Designing a minibinder against a SocA-like Panacea domain

This site asks a binder to cover hydrophobic and aromatic side chains while accommodating the many acidic groups among them, which are costly to remove from water without a polar partner. The target is an antitoxin SocA-like Panacea domain-containing protein from Bacillaceae, and the binder is a helical miniprotein of 74 residues. All structures and binding effects here are computed rather than measured.

Target sequence: MKIRKMIFLSEGRNMHRTDINTVANFFLSLGDKTMTHKKLQKLCYYSYSWGKVFFDESIFKNKFQAWVHGPVDPVLYGLYKENRWHPIQQQSAPEINDEELVELLQEVYDSYGHLSGDQLEALTHEELPWKEARAGLQPYEPSRKLIDEVTIMNYYKKMQEELQDD

Starting design: DDDDEEELEGKSPVARTMYRMRKKLIEYQEEVLDSPGFNEKSRRAEWREVFRLFKKHVKSNKEAEEQFQEPPEQ

Structure prediction before any mutation:
């Protein structure tokens, strides 16, 4: 264990770059009038997933469960479930002093944000992390099983490599 | 494509990867997600049956109600 890592932990600092509410508020500040709860969850999921690839760490402590409609953080669900399928009200931009994190979030939005929530759901249904967590379940069957974080890392790292091989 | 290399010049690894991801996702949307066959074959018909079965179970399972919301009628 490196001294740098031990010092960080011993100082009681947050071990994660951010929290999921800050990430969600970033996406809710972009003026996207189609930002439903489903879309927000998937954008947070892709930020988390690509964050594992680029930063070799989890950007927030929250984990995603393999729900019927794709990856979901139940804390975000609780905050926005009353919106149902309607767009969530726009928020003020959060203060994020981490330039690398801001770049990641903006790039995730620039890449995935043109897809609707339903299209993002369909995309996650085709990807190994969600499919693996759903193994043996009927399509309608609820589950709170966590999507495996090693599978997330490996899947999107492989995707990064495949994108560079074109 | 030489246009990609010009667009990506000087960009961070994050920007380079996500630019390529964006192009792939646009193509996937046009070829798969927006196609009538996908919507009818893998999404609309499946979701109608899933909702029919799910409605049968909703009142008897709080977890199912929590995780499953009926899509808009449109």

Each mutant is made from, and compared with, the best design so far, called the current lead.

The first mutant is Leu53Gln. Put simply, the binder is predicted to stick to the target about as before. Neither leucine nor glutamine at this position in the binder's third helix keeps a contact with the target, so the added polarity has little to act on. The starting design remains the current lead.

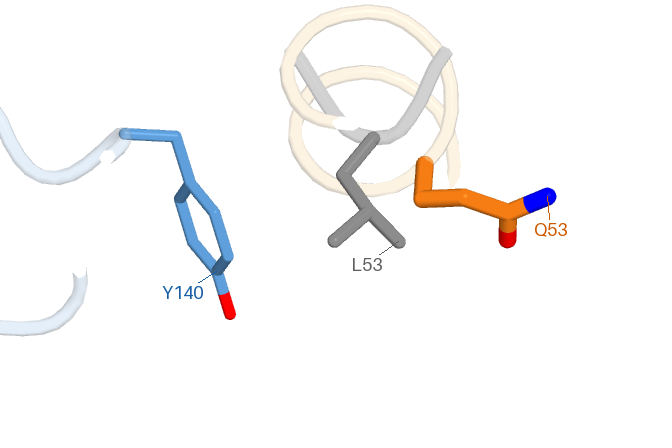
Leu53Gln is shown with target Tyr140, the old side chain in gray, the new one in orange and the target in blue. In every panel, a dashed line is a polar contact in that particular model; the text follows the consensus of the predictions, so the two can differ.

Phe54Tyr, in the same helix, is flagged as making little difference to predicted affinity. The binder's phenylalanine only grazes target Tyr140, and tyrosine finds no lasting partner despite its hydroxyl. Binder Arg43 and Trp47 also lose touch with target His125, at no evident cost. The change is dropped.

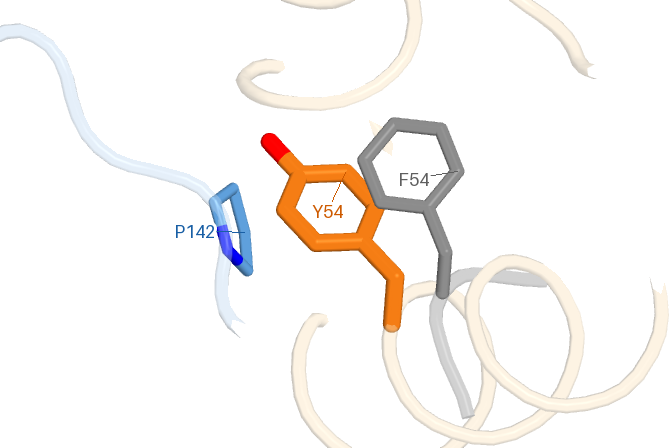
Phe54Tyr is shown with target Pro142, the old binder laid onto the new pose.

Carrying Glu70Ser, the binder is expected to bind like the current lead. The glutamate, in the binder's tail, has no stable partner, and serine merely brushes target Arg84 and Trp85, apparently too lightly to matter. Glutamate stays.

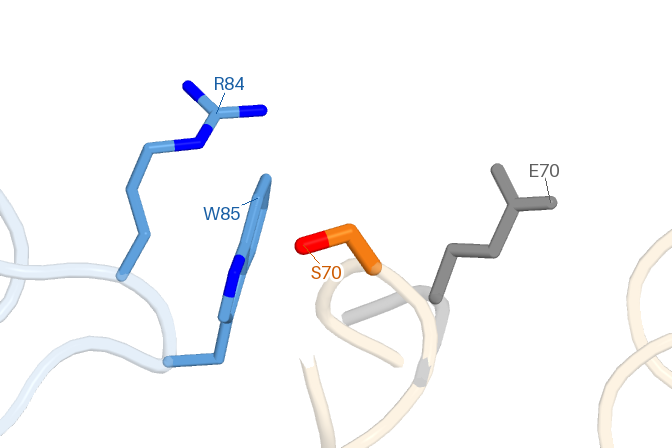
Glu70Ser is shown with target Arg84 and Trp85.

Of the current lead and the Pro36Ile mutant, the better predicted binder is the mutant. Proline, at the end of the binder's second helix, makes no sustained contact, whereas isoleucine rests against target Glu126. A branched hydrocarbon can cover the methylene groups of a glutamate, and replacing proline restores a backbone NH that may steady the helix. Either could explain the gain. Distant contacts also rearrange: binder Lys11 gains a salt bridge to target Glu107, while binder Val14 leaves target Glu103 and Glu107. Pro36Ile is carried forward.

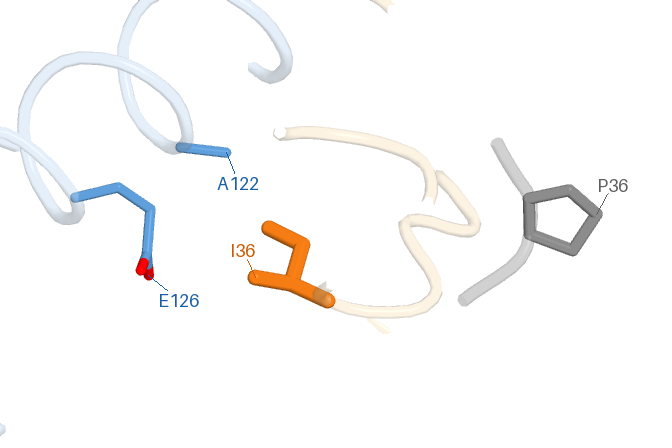
Pro36Ile is shown with target Ala122 and Glu126, the old binder laid onto the new pose.

Leu53Gln returns, now alongside Ile36. In short, modelled binding is about as tight as without it. Again neither side chain holds on to the target, and the loss of a hydrogen bond from binder Glu40 to target Ser116 has no clear effect. Leucine is retained.

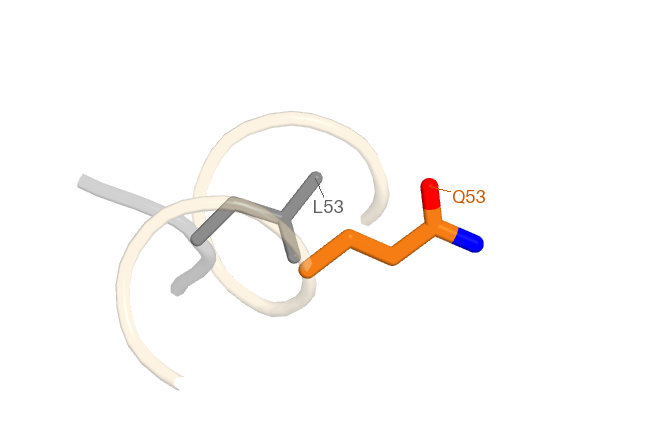
Leu53Gln is shown with no target residue close enough to draw.

Arg43Lys, in the binder's third helix, registers as neutral for computed affinity. Arginine forms a salt bridge with target Glu121, lies against Ala122 and hydrogen-bonds to His125. Lysine keeps the salt bridge and trades the other contacts for packing against target Asp118 and Glu121. One flexible cation seems to serve about as well as the other, and the current lead stands.

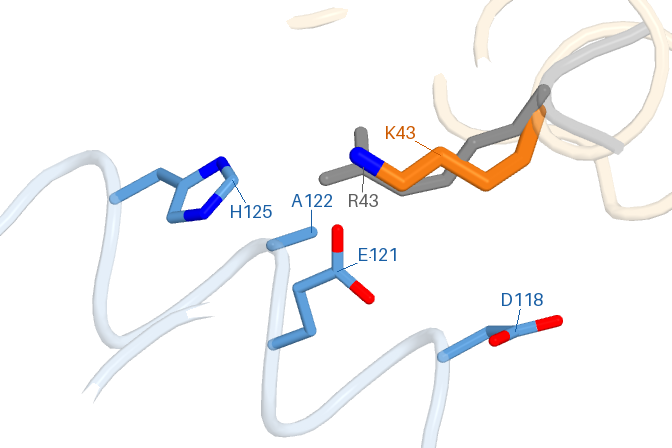
Arg43Lys is shown with target Asp118, Glu121, Ala122 and His125.

With Phe38His, the binder is predicted to bind worse than the current lead. From the loop between the binder's second and third helices, phenylalanine lies across target Asp118, Gln119 and Ala122. Histidine maintains none of these contacts, and nearby binder Glu40 lets go of target Ser116 and Asp118. The small alanine probably leaves a shallow landing place that suits a hydrophobic ring better than a smaller, polar one. Phenylalanine stays.

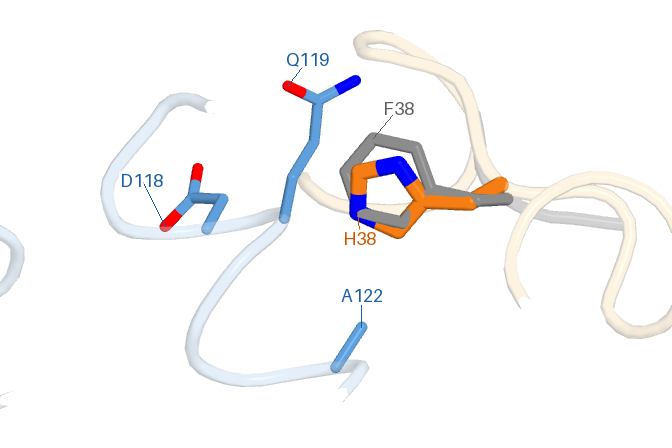
Phe38His is shown with target Asp118, Gln119 and Ala122.

Between the current lead and the Tyr28Phe mutant, the prediction favors neither. Tyrosine, in the binder's second helix, sits against target Leu123 and Met159 and hydrogen-bonds to Glu127. Phenylalanine cannot make that bond and only skims target Met159 and Leu163. Binder Leu33 picks up target Leu123, which may compensate. The change is not adopted.

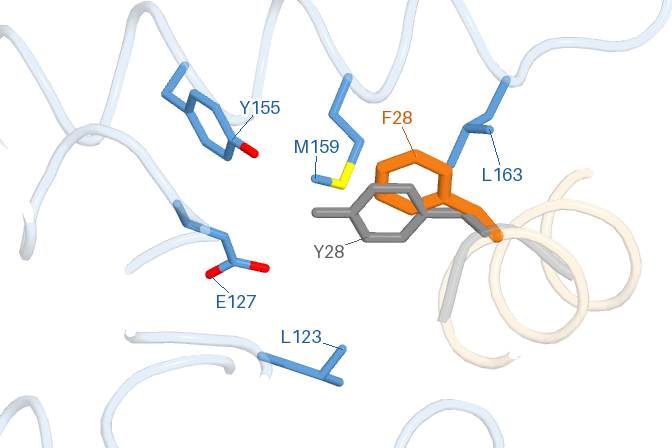
Tyr28Phe is shown with target Leu123, Glu127, Tyr155, Met159 and Leu163.

Glu70Lys, put simply, leaves the binder's predicted grip much as it was. In the current lead's model, this tail glutamate has a salt bridge to target Lys38. Reversing the charge removes it and leaves only a glancing contact with target Trp85. An ion pair on a presumably mobile tail may be worth little, which also fits the serine result. The current lead is unchanged.

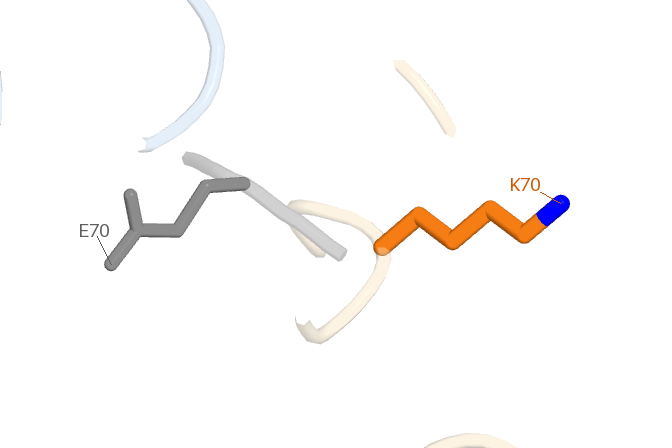
Glu70Lys is shown with the old binder laid onto the new pose and no target residue near enough to draw.

Arg43Tyr is flagged as a gain in predicted affinity. Tyrosine gives up arginine's salt bridge to target Glu121 and hydrogen bond to His125, but spreads over target Asp118, Glu121 and Ala122 and hydrogen-bonds to Glu121. Since lysine only matches arginine, the likely advantage is a rigid ring that covers the helix surface while still offering the carboxylate a donor. Binder Leu53, His57 and Val58 also meet target Tyr140, but they do so in the Phe38His mutant too, so those contacts alone are a poor explanation. Arg43Tyr joins Pro36Ile in the current lead.

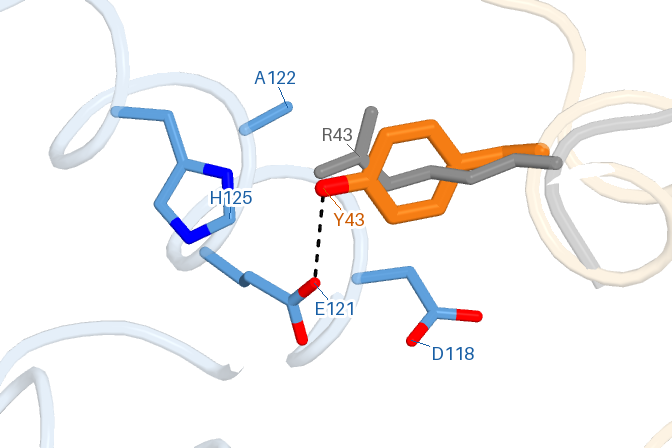
Arg43Tyr is shown with target Asp118, Glu121, Ala122 and His125.

Carrying Leu33Thr, the binder is expected to bind far worse than the current lead. Leucine reaches from the binder's second helix to target Gln119, and the shorter threonine has no persistent contact. The pose shifts, and binder Arg22 loses its salt bridge to target Glu107. The local contact seems too modest to explain so large a loss. Leucine may also help position the helix, a job for which polar, beta-branched threonine is poorly suited. The change is rejected.

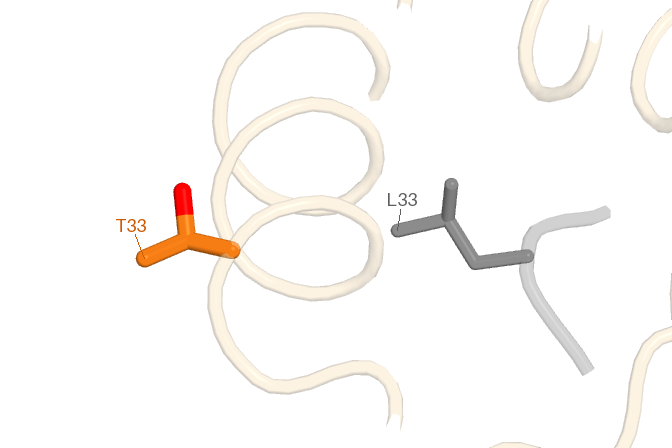
Leu33Thr is shown with the old binder laid onto the new pose and no target residue within drawing range.

Of the current lead and the Phe38Met mutant, the better modelled binder is the current lead. Methionine still touches target Asp118 and Gln119 but misses Ala122, and binder Glu40 again parts from target Ser116 and Asp118. Together with the histidine result, this suggests that neither hydrophobicity nor a ring is sufficient alone. Phenylalanine supplies both and is kept.

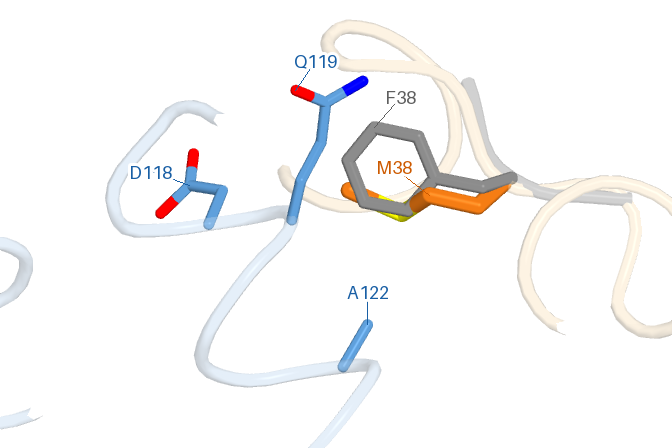
Phe38Met is shown with target Asp118, Gln119 and Ala122.

In plain terms, Pro71Thr leaves the binder sticking about as tightly in the prediction. The tail proline leans on target Trp85, whereas threonine hydrogen-bonds to target His69, and binder Glu70 gains a hydrogen bond to target His37. The tail seems to exchange one set of contacts for another of similar worth. Proline remains.

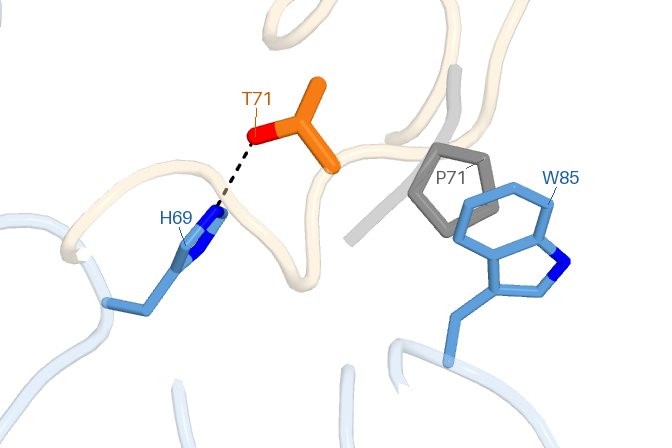
Pro71Thr is shown with target His69 and Trp85.

Ile26Glu, in the binder's second helix, registers no clear shift in computed affinity. Both side chains lie against target His114, so glutamate's methylene groups may stand in for isoleucine while its charge adds no new pairing. Binder Tyr28 and Gln29 lose their packing with target Leu123 and Tyr112, respectively, without apparent penalty. Isoleucine is retained.

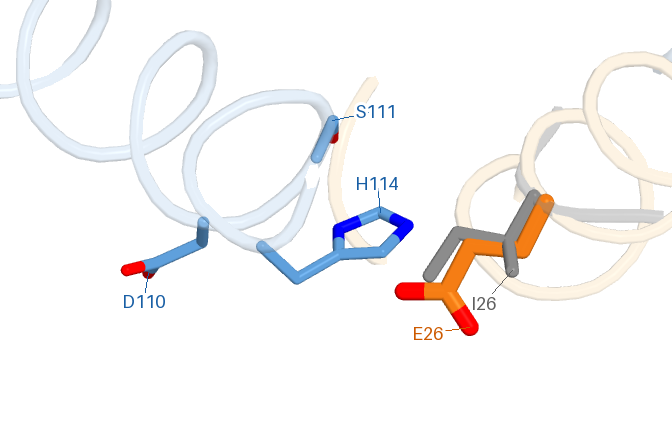
Ile26Glu is shown with target Asp110, Ser111 and His114.

With Glu66Asp in its fourth helix, the binder is predicted to bind like the current lead. Glutamate touches target Tyr77. Aspartate keeps that contact, adds a hydrogen bond to it and also meets target Trp67. However, binder Lys62 comes close to target Lys81, and their repulsion may offset any benefit. The change is set aside.

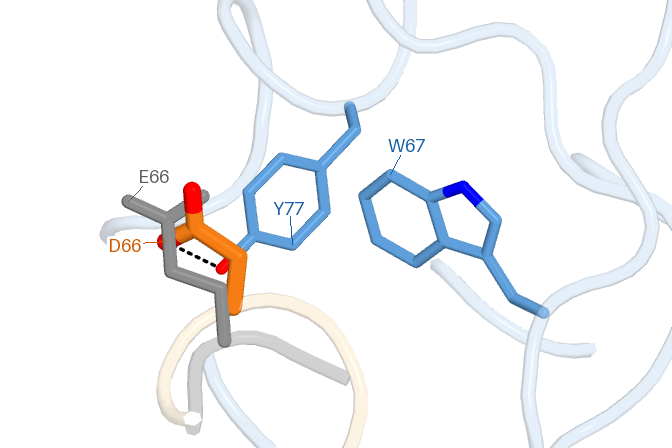
Glu66Asp is shown with target Trp67 and Tyr77.

Of the current lead and the Arg20Gln mutant, neither is the better predicted binder. This arginine in the binder's second helix touches target Leu163 in the starting design but has no regular partner in the current lead, and glutamine finds none either. Arginine stays.

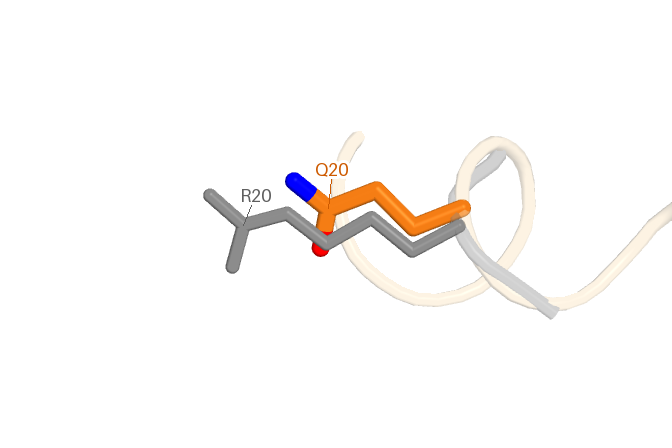
Arg20Gln is shown with no target residue close enough to draw.

The best design overall carries Pro36Ile and Arg43Tyr. It is predicted to bind far better than the starting design, and its interface is modelled with confidence.

Final design: DDDDEEELEGKSPVARTMYRMRKKLIEYQEEVLDSIGFNEKSYRAEWREVFRLFKKHVKSNKEAEEQFQEPPEQ

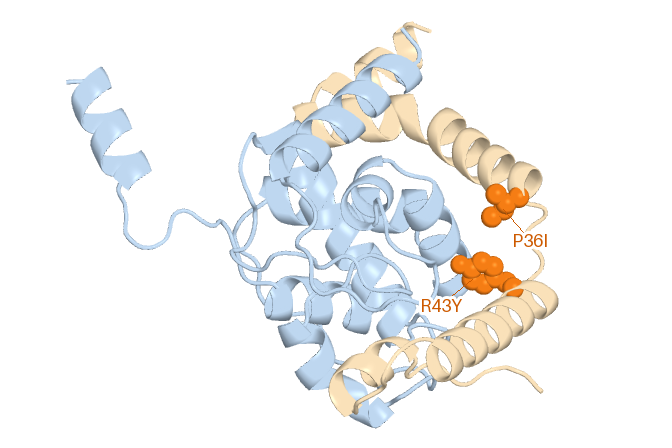
The final complex is shown with the target in pale blue, the binder in pale orange and the changed side chains, Ile36 and Tyr43, as orange spheres.

The predictions favor a binder that closely covers the target helix from Asp118 to Glu126. On the binder, that means leucine at 33 against target Gln119, an aliphatic side chain such as isoleucine at 36 against target Glu126, a nonpolar aromatic ring at 38 reaching target Ala122, and a hydrogen-bonding ring at 43 beside target Glu121. Acidic as this stretch is, tyrosine fares better at 43 than either arginine or lysine.

The modelled interface also rests on binder Val14, Met18, Met21 and Leu25 along the hydrophobic surface around target Trp50, Phe54 and Tyr112, and on binder Trp47, Gln67 and Phe68 around target Val68, although no mutant tests these positions. The changes tried at binder positions 20, 26, 28, 53, 54, 66, 70 and 71 make little difference to predicted binding, even when they add or remove a hydrogen bond or salt bridge. What the predictions disfavor is replacing the binder's Phe38 with a polar ring or a flexible chain and, most strongly, putting a short polar side chain such as threonine in place of its Leu33.